The target is a HEPN AbiU2-like domain-containing protein from Burkholderiales.

Target sequence: MKPDYSFENQLKSLEHEANVIANYTYAEMTIQHAASQSKKLLDHLNETPTFWISCTAALQSAAYIALGRVFDQKSPYNLEALMISMERDLTIFGRDALAHRKRNGATSDPAWLDAYLSAAHYPTKADVARLRRNIEKYRCVYERAIMPVRHQYLAHRQAHGNTKVQALFARGKVADLWRLSTFLVRLHSALWGLLHNGRKPLLTPVRFSVNRIYADSSRNSRPHEQIVRETRALMKALEQLPKSSFRS

Starting minibinder: MSDEEDMVPELRKAFRKIKRAMKKLKKAGKSPEEIYEIFLKARGKAPRSIWFHLQLAYSNAGEKVWSDDFDD

Co-folded model of the target and the binder:
Amino acid sequence: MKPDYSFENQLKSLEHEANVIANYTYAEMTIQHAASQSKKLLDHLNETPTFWISCTAALQSAAYIALGRVFDQKSPYNLEALMISMERDLTIFGRDALAHRKRNGATSDPAWLDAYLSAAHYPTKADVARLRRNIEKYRCVYERAIMPVRHQYLAHRQAHGNTKVQALFARGKVADLWRLSTFLVRLHSALWGLLHNGRKPLLTPVRFSVNRIYADSSRNSRPHEQIVRETRALMKALEQLPKSSFRS
Amino acid sequence: MSDEEDMVPELRKAFRKIKRAMKKLKKAGKSPEEIYEIFLKARGKAPRSIWFHLQLAYSNAGEKVWSDDFDD
């Protein structure tokens, strides 16, 4: 099947990959963070250590594979294709296009629409250039830290044992995986907000942390925030399990 | 990222020991694969009840030891 290069389909592809990468990365980070702070939890996880070691390795491996689909220059739905589709037709971000999306099939214009469209941001060549500079920055991180690990030992190799894969993941730092995952979420959010809400596409430096996501749980959350909450809740439930089965 | 300061003492102690050993092995020319194989032999001699603890310490140590090779 030939890829559809429309901006909207490319943005949907980025949404999917960003969510997949974030789910795997943040689940692993949440487990590690919770376990590092609680001896009681560590003791529980150490009752089934092979399972947890295998699960965290699998989450990391799957995240590396998905990063390749986004950053690899040979991938058909990479970030370059996304930016080319944006540049090819900036009219999709124009006043008429935004108005159409905001009407959402309504037969008459809401009273707020004209004021909204007058306040909206419409992208410029400077916006595109800024987005491309940021994409290039993070593509360099991927190429330096992730691509050697992914290319040599993941997905298409059946001869290598799990042990070799884990050793290579030590070189592909968790911090770089987190940095790349966070960037993709921010990029999607910026482009989505531009397309649907006419917001300036700023890659606001937001430090994601499991504690910050948990503190914001009173709001509707994005899928990646949901995985942090669910994983933390699971770790808390495991921590609360009595050891009485071993004491009684 | 103040992970070491936030670690429970048992994890922090293992982290520091593994980090020191890993730095020595890296300076001796060992590859990441060779270092991990040495770690696995040492982990295999430990009780299974601390294997996840040791794996977590190893992962954190590797992040510190190898970060200087990739930072610009």
């Amino acid at each position: 099947m030939k890829p559809d290069y429309s901006f909207e389909n490319q943005l949907k592809s980025l949404e999917h990959e960003a969510n997949v990468i974030a789910n795997y990365t943040y689940a692993e980070m949440t487990i590690q963070h919770a376990a590092s702070q609680s001896k009681k939890l560590l003791d529980h996880l150490n009752e089934t250590p092979t399972f947890w070691i295998s699960c965290t390795a699998a989450l990391q491996s799957a995240a590396y594979i998905a990063l390749g689909r986004v950053f690899d220059q040979k991938s058909p739905y990479n970030l370059e294709a996304l930016m080319i589709s944006m540049e090819r037709d900036l009219t999709i971000f124009g006043r008429d296009a935004l108005a159409h999306r905001k009407r959402n099939g309504a037969t008459s214009d809401p009273a707020w629409l004209d004021a909204y469209l007058s306040a909206a941001h419409y992208p410029t060549k400077a916006d595109v250039a800024r987005l491309r500079r940021n994409i290039e920055k993070y593509r360099c991180v991927y190429e330096r830290a992730i691509m050697p690990v992914r290319h040599q030992y993941l997905a298409h190799r059946q001869a290598h044992g799990n042990t070799k894969v884990q050793a290579l993941f030590a070189r592909g730092k968790v911090a770089d995986l987190w940095r790349l995952s966070t960037f993709l979420v921010r990029l999607h959010s910026a482009l989505w907000g531009l397309l649907h809400n006419g917001r300036k596409p700023l890659l606001t430096p937001v430090r994601f942390s499991v504690n910050r996501i948990y503190a914001d749980s009173s709001r509707n959350s994005r899928p990646h925030e949901q995985i942090v909450r669910e994983t933390r809740a699971l770790m808390k439930a495991l921590e609360q399990l009595p050891k009485s089965s071993f004491r009684s | 990222m103040s992970d070491e300061e936030d670690m429970v003492p048992e994890l922090r102690k293992a982290f520091r020991k593994i980090k020191r050993a890993m730095k020595k092995l890296k300076k001796a020319g060992k590859s990441p694969e060779e270092i991990y194989e040495i770690f696995l032999k040492a982990r295999g001699k430990a009780p299974r009840s601390i294997w996840f603890h040791l794996q977590l310490a190893y992962s954190n140590a590797g992040e510190k030891v190898w970060s200087d090779d990739f930072d610009d």

All structures and binding outcomes here are predictions drawn from modeled interfaces, not measurements.

## Candidate 1: Met1→Glu

The binder's Met1 sat in a terminal loop with no lasting hold on the target. With glutamate there, predicted affinity was essentially unchanged. Glu1 only grazed target Met29, His33, Ser209 and Val210, probably too lightly to matter. The starting design remained the incumbent.

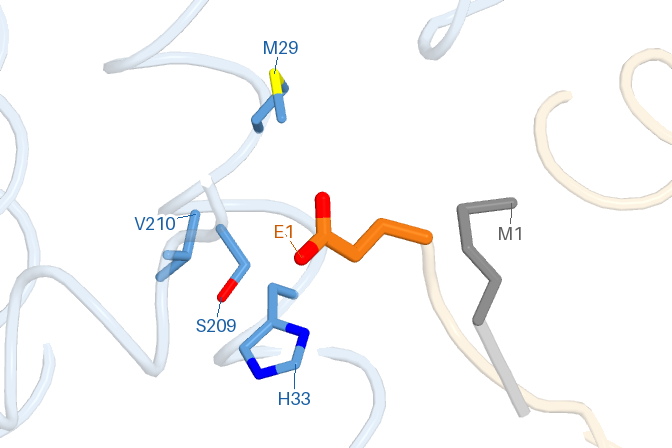
Met1→Glu, with the old side chain overlaid in gray, the new one in orange, and target Met29, His33, Ser209 and Val210 in blue. Dashes in these pictures mark polar contacts in a single prediction; some don't hold up in repeat predictions, and the text doesn't count them.

## Candidate 2: Phe52→His + Glu63→Lys

In the binder's third helix, Phe52 nestled against target Leu42, Leu45, Pro49 and Trp52, while Glu63 touched target Lys173 and hydrogen-bonded to the backbone of Val174. Predicted affinity fell sharply, and no reliable complex emerged. A polar ring in a greasy pocket, a positive charge beside Lys173, or both could be responsible.

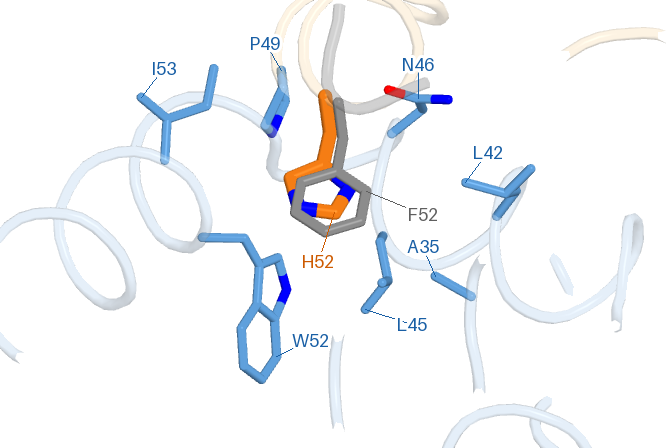
Phe52→His among target Leu42, Leu45, Pro49 and Trp52.

## Candidate 3: Val8→Ala + Phe52→Asp

The binder's loop residue Val8 lay against target Gln37, Ser38 and Lys39, and Phe52 occupied its hydrophobic pocket. This pair was predicted to bind far worse and could not be placed with confidence. Burying aspartate's charge was probably costly, though alanine may have contributed.

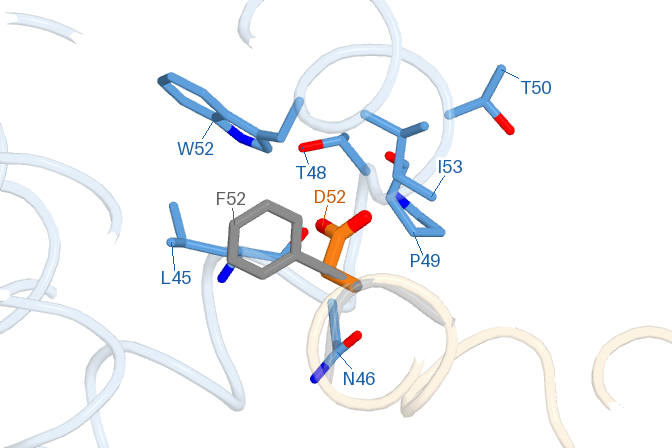
Phe52→Asp overlaid on the earlier pose, near target Leu45, Pro49 and Trp52.

## Candidate 4: Val8→Asn

Besides its packing, binder Val8 shared a backbone hydrogen bond with target Ser36. Predicted affinity decreased. Asn8 kept that bond and added another to Ser36, but lost contact with Gln37 and Ser38, suggesting that valine's fit was worth more than the extra bond.

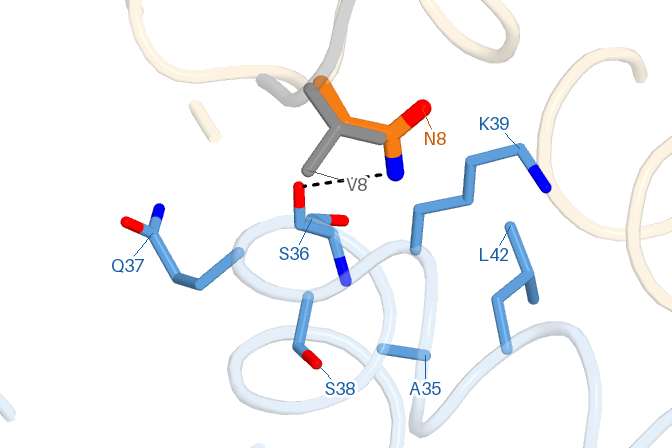
Val8→Asn beside target Ser36, Gln37, Ser38 and Lys39.

## Candidate 5: Met1→Glu + Asp72→Phe

Neither of the binder's terminal residues engaged the target consistently. Changing both left predicted affinity about level, and the incumbent stayed. Glu1 remained free, while Phe72 reached target Val141, a contact that apparently added little from the end of a loop.

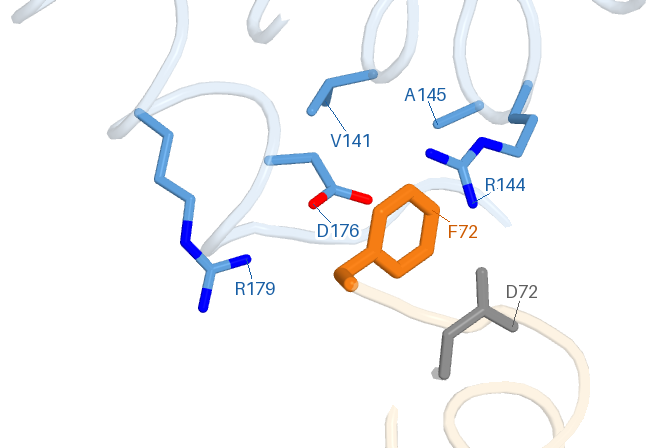
Asp72→Phe near target Val141, Arg144 and Arg179, with the old binder overlaid.

## Candidate 6: Trp51→Ile + Glu63→Trp

Binder Trp51 rested on target Pro49 and bonded through its backbone to Asn46, while Glu63 met target Lys173 and Val174. A large decrease in predicted affinity followed. With no trustworthy pose, the contacts cannot tell us which mutation did the damage.

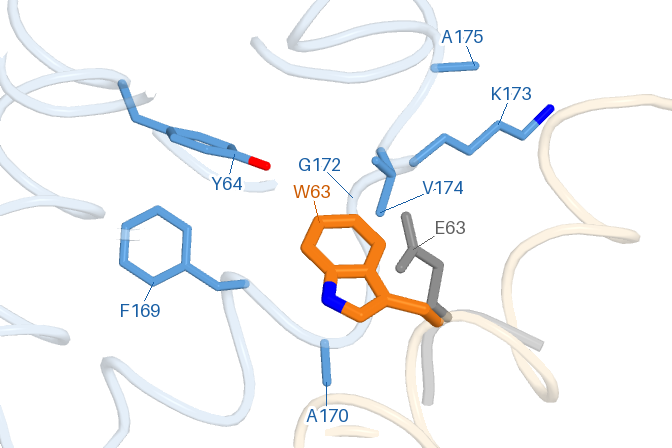
Glu63→Trp near target Lys173, Val174 and Ala175.

## Candidate 7: Ile50→Lys + Glu63→Ile

The binder's Ile50 only brushed target Asn46, whereas Glu63 held the backbone of target Val174. Predicted affinity hardly moved, and neither mutation was kept. Lys50 stayed peripheral, and Ile63 leaned on Val174 without the hydrogen bond. New contacts from binder Ser2 to target His33 and binder Trp66 to target Arg171 may have compensated.

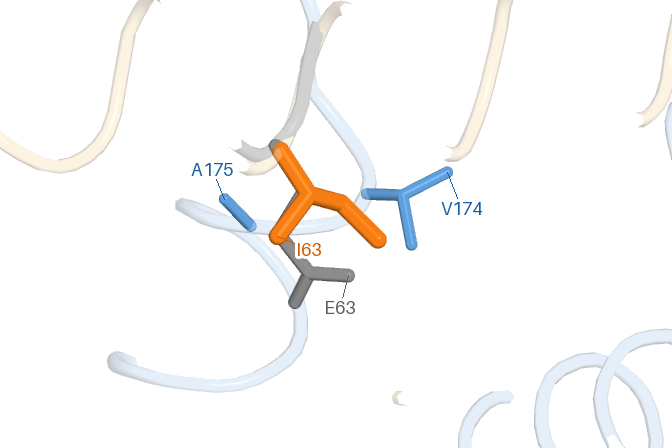
Glu63→Ile beside target Val174 and Ala175, with the old binder overlaid.

## Candidate 8: Tyr36→Phe + Leu40→Ala

On the binder's second helix, Tyr36 hydrogen-bonded to target Gln166 and touched Ala167, and Leu40 met target Thr163. The candidate was predicted to bind worse. Phe36 lay against Thr163 and Ala167 but had no hydroxyl to offer Gln166, and Ala40 fell out of contact. Binder Glu63 also lost its bond to target Val174. Any of these losses could have mattered.

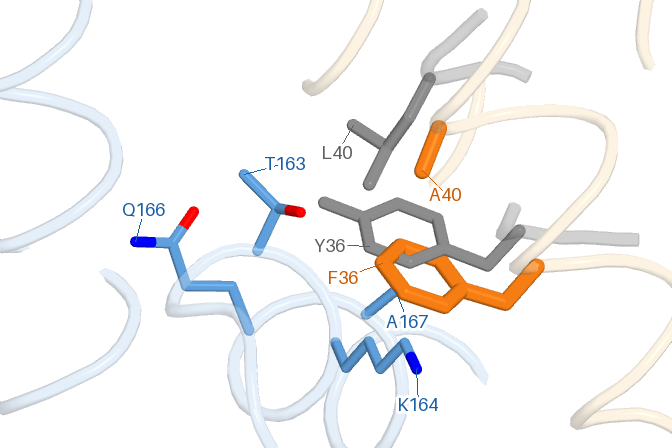
Tyr36→Phe + Leu40→Ala facing target Thr163, Gln166 and Ala167.

## Candidate 9: Phe52→Trp

This mutation enlarged the binder ring lodged among target Leu42, Leu45, Pro49 and Trp52. Predicted affinity fell steeply. The tryptophan reached additional target residues, including Ile31 and Thr56, but left Leu42, and binder Ser49 lost its backbone bond to target Asn46. The pocket seems sensitive to shape as well as hydrophobicity.

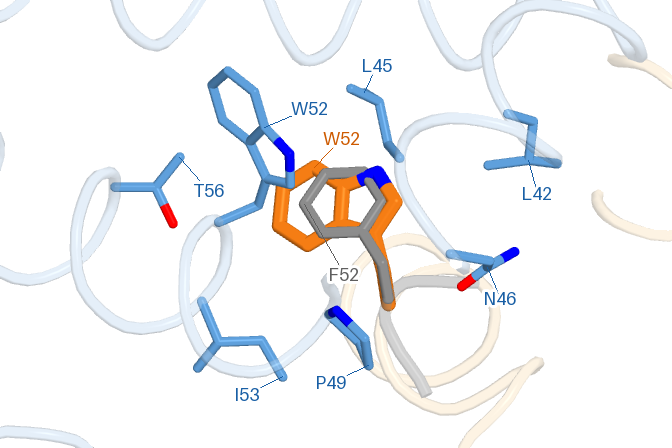
Phe52→Trp among target Leu42, Leu45, Asn46, Trp52 and Thr56.

## Candidate 10: Glu10→Gln + Phe52→His

Glu10, in the binder's first helix, formed a salt bridge with target Lys39, while Phe52 filled the pocket. The result was predicted to bind much worse, with no dependable pose. Histidine again looked a poor substitute, although removing Glu10's charge could also have hurt.

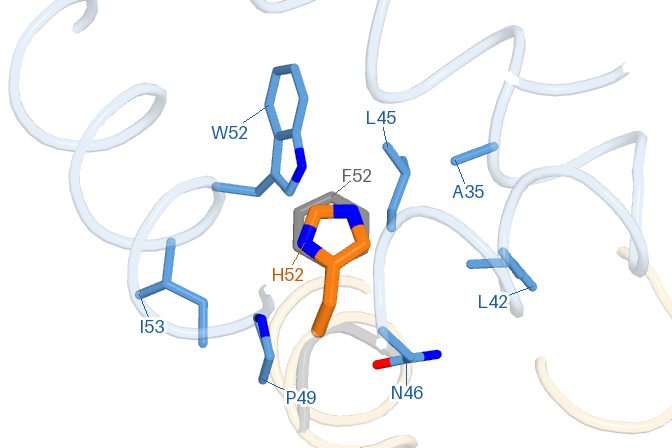
Phe52→His overlaid on the earlier pose, amid target Leu42, Leu45, Pro49 and Trp52.

## Candidate 11: Phe52→Lys + Leu56→Ser

One helical turn from the pocket-bound Phe52, binder Leu56 covered target Gln32, Ala35 and Ser36. Predicted affinity decreased greatly. The binder's placement became uncertain, plausibly because a hydrophobic stretch of its helix had turned polar.

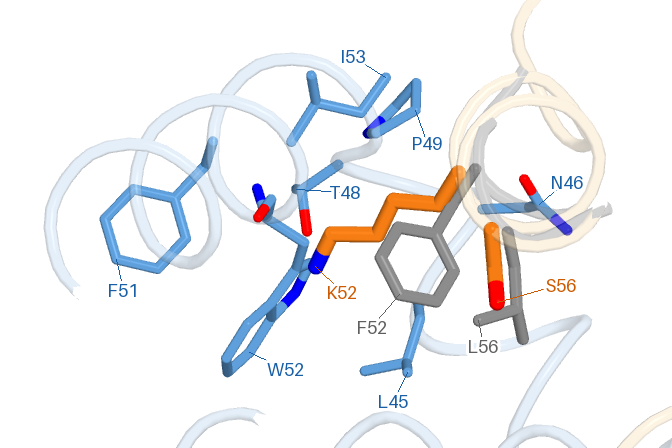
Phe52→Lys + Leu56→Ser overlaid on the earlier pose, with target Leu45, Pro49 and Trp52.

## Candidate 12: His53→Gln + Ser59→Lys

In the binder's third helix, His53 bonded through its backbone to target Asn46, and Ser59 had no regular partner. Predicted affinity rose, making this the new incumbent. Gln53 kept the backbone bond, added a side-chain bond to Asn46 and touched target Leu42. Lys59 reached across to the target, forming a salt bridge with Glu28, a hydrogen bond with Gln60 and a contact with Gln32. Together these gains apparently outweighed the loss of binder Glu63's bond to target Val174.

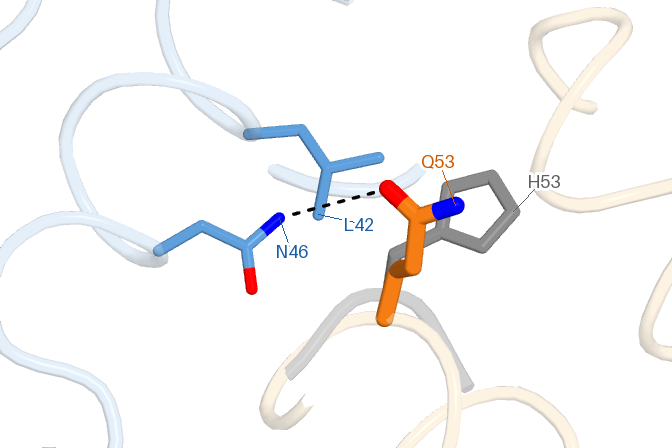
His53→Gln beside target Leu42 and Asn46.

## Candidate 13: Ile50→Leu + Gln53→His

Binder Ile50 skimmed target Asn46, which Gln53 held by both backbone and side chain. Compared with the new incumbent, predicted affinity fell. Leu50 remained marginal, and His53 still touched target Leu42 but lacked the side-chain bond to Asn46. That loss is the likelier cause, though the mutations were not tested separately.

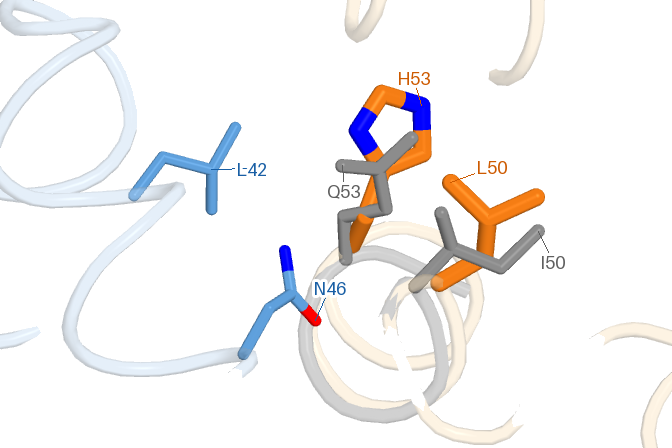
Ile50→Leu + Gln53→His near target Leu42 and Asn46.

## Candidate 14: Ser2→Ile + Gly62→Leu

The binder's Ser2 made glancing contact with target His33 and Ser36, as did Gly62, in the third helix, with target Ala170. This candidate was predicted to bind better and became the incumbent. On the target, Ile2 settled against His33, Ser36 and Gln37, and Leu62 against Ala170, Arg171 and Lys173. Binder Tyr36 also shifted from target Ala167 toward Phe169 and Ala170. Larger nonpolar side chains probably filled unused space, but their individual shares are unknown.

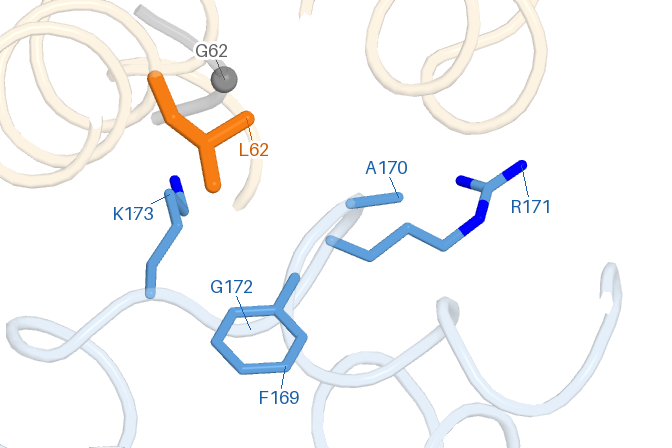
Gly62→Leu beside target Ala170, Arg171 and Lys173.

## Candidate 15: Glu37→Gln + Asp72→Glu

Glu37, on the binder's second helix, just reached target Thr163, and Asp72 had no stable contact. Predicted affinity held roughly steady, so the incumbent stood. Gln37 gained a hydrogen bond to target Gln166, Glu72 stayed unengaged, and binder Phe70 slipped off target Asp176, perhaps an even trade.

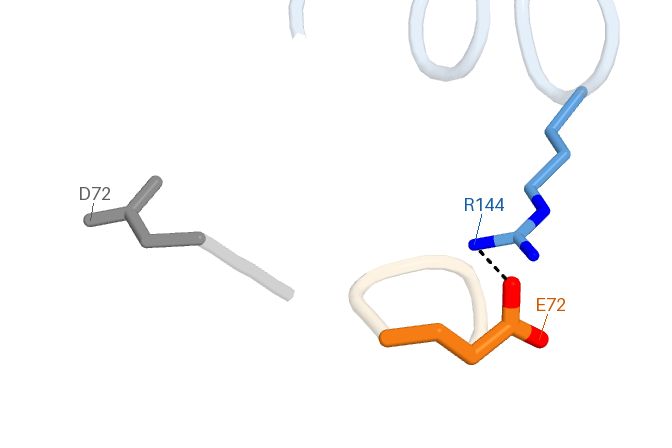
Asp72→Glu near target Arg144, with the old binder overlaid.

## Candidate 16: Asn60→Leu

Asn60, in the binder's third helix, made no persistent target contact. Predicted affinity increased, and the mutation was kept. Leu60 merely grazed target Gln32, which does not explain the gain. The effect may have been indirect: binder Asp6 gained a backbone bond to target Gln37, and binder Asp68 formed a salt bridge with target Arg179, despite nearing the like-charged Asp176.

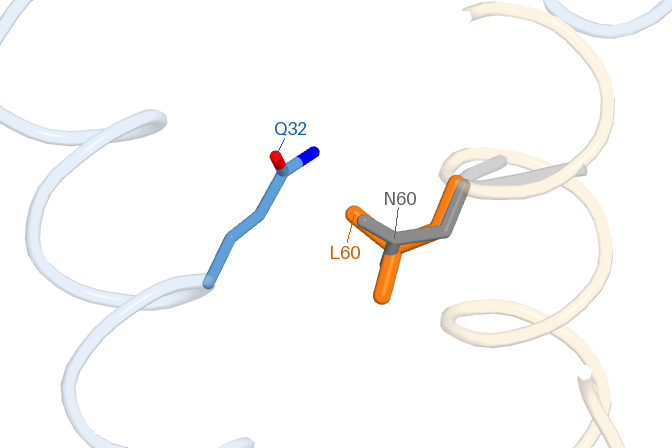
Asn60→Leu beside target Gln32.

## What this target wants

The best design was candidate 16, carrying Ser2→Ile + His53→Gln + Ser59→Lys + Asn60→Leu + Gly62→Leu. It was predicted to bind far better than the start, with a confidently modeled interface.

Final sequence: MIDEEDMVPELRKAFRKIKRAMKKLKKAGKSPEEIYEIFLKARGKAPRSIWFQLQLAYKLALEKVWSDDFDD

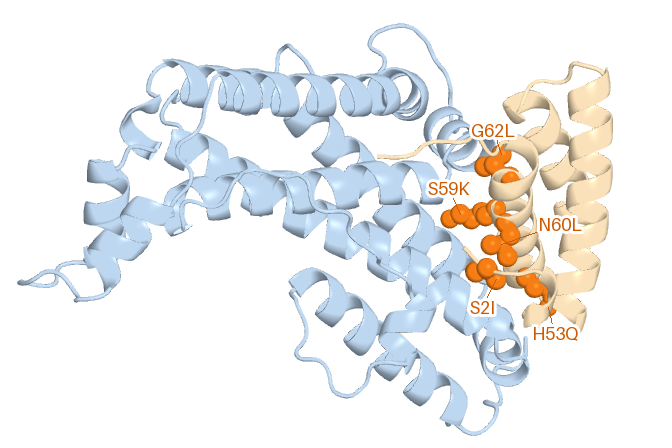
The final complex, with the target in pale blue, the binder in pale orange and the mutated side chains as orange spheres.

The predictions favored a binder anchored by its third helix, with Phe52 in the target pocket of Leu42, Leu45, Pro49 and Trp52. Along that helix they preferred long polar side chains with partners, introduced together: Gln53 for target Asn46, and Lys59 for target Glu28 and Gln60. They also favored nonpolar side chains on the binder at Val8, Leu60 and the Ile2 and Leu62 pair, along with keeping Tyr36 and Leu40.

The clearest thing to avoid was replacing binder Phe52: every candidate that did so was predicted to bind far worse, even with tryptophan as the only change. Trp51→Ile + Glu63→Trp was similarly disfavored, while changes at binder positions 1 and 72 brought no predicted gain.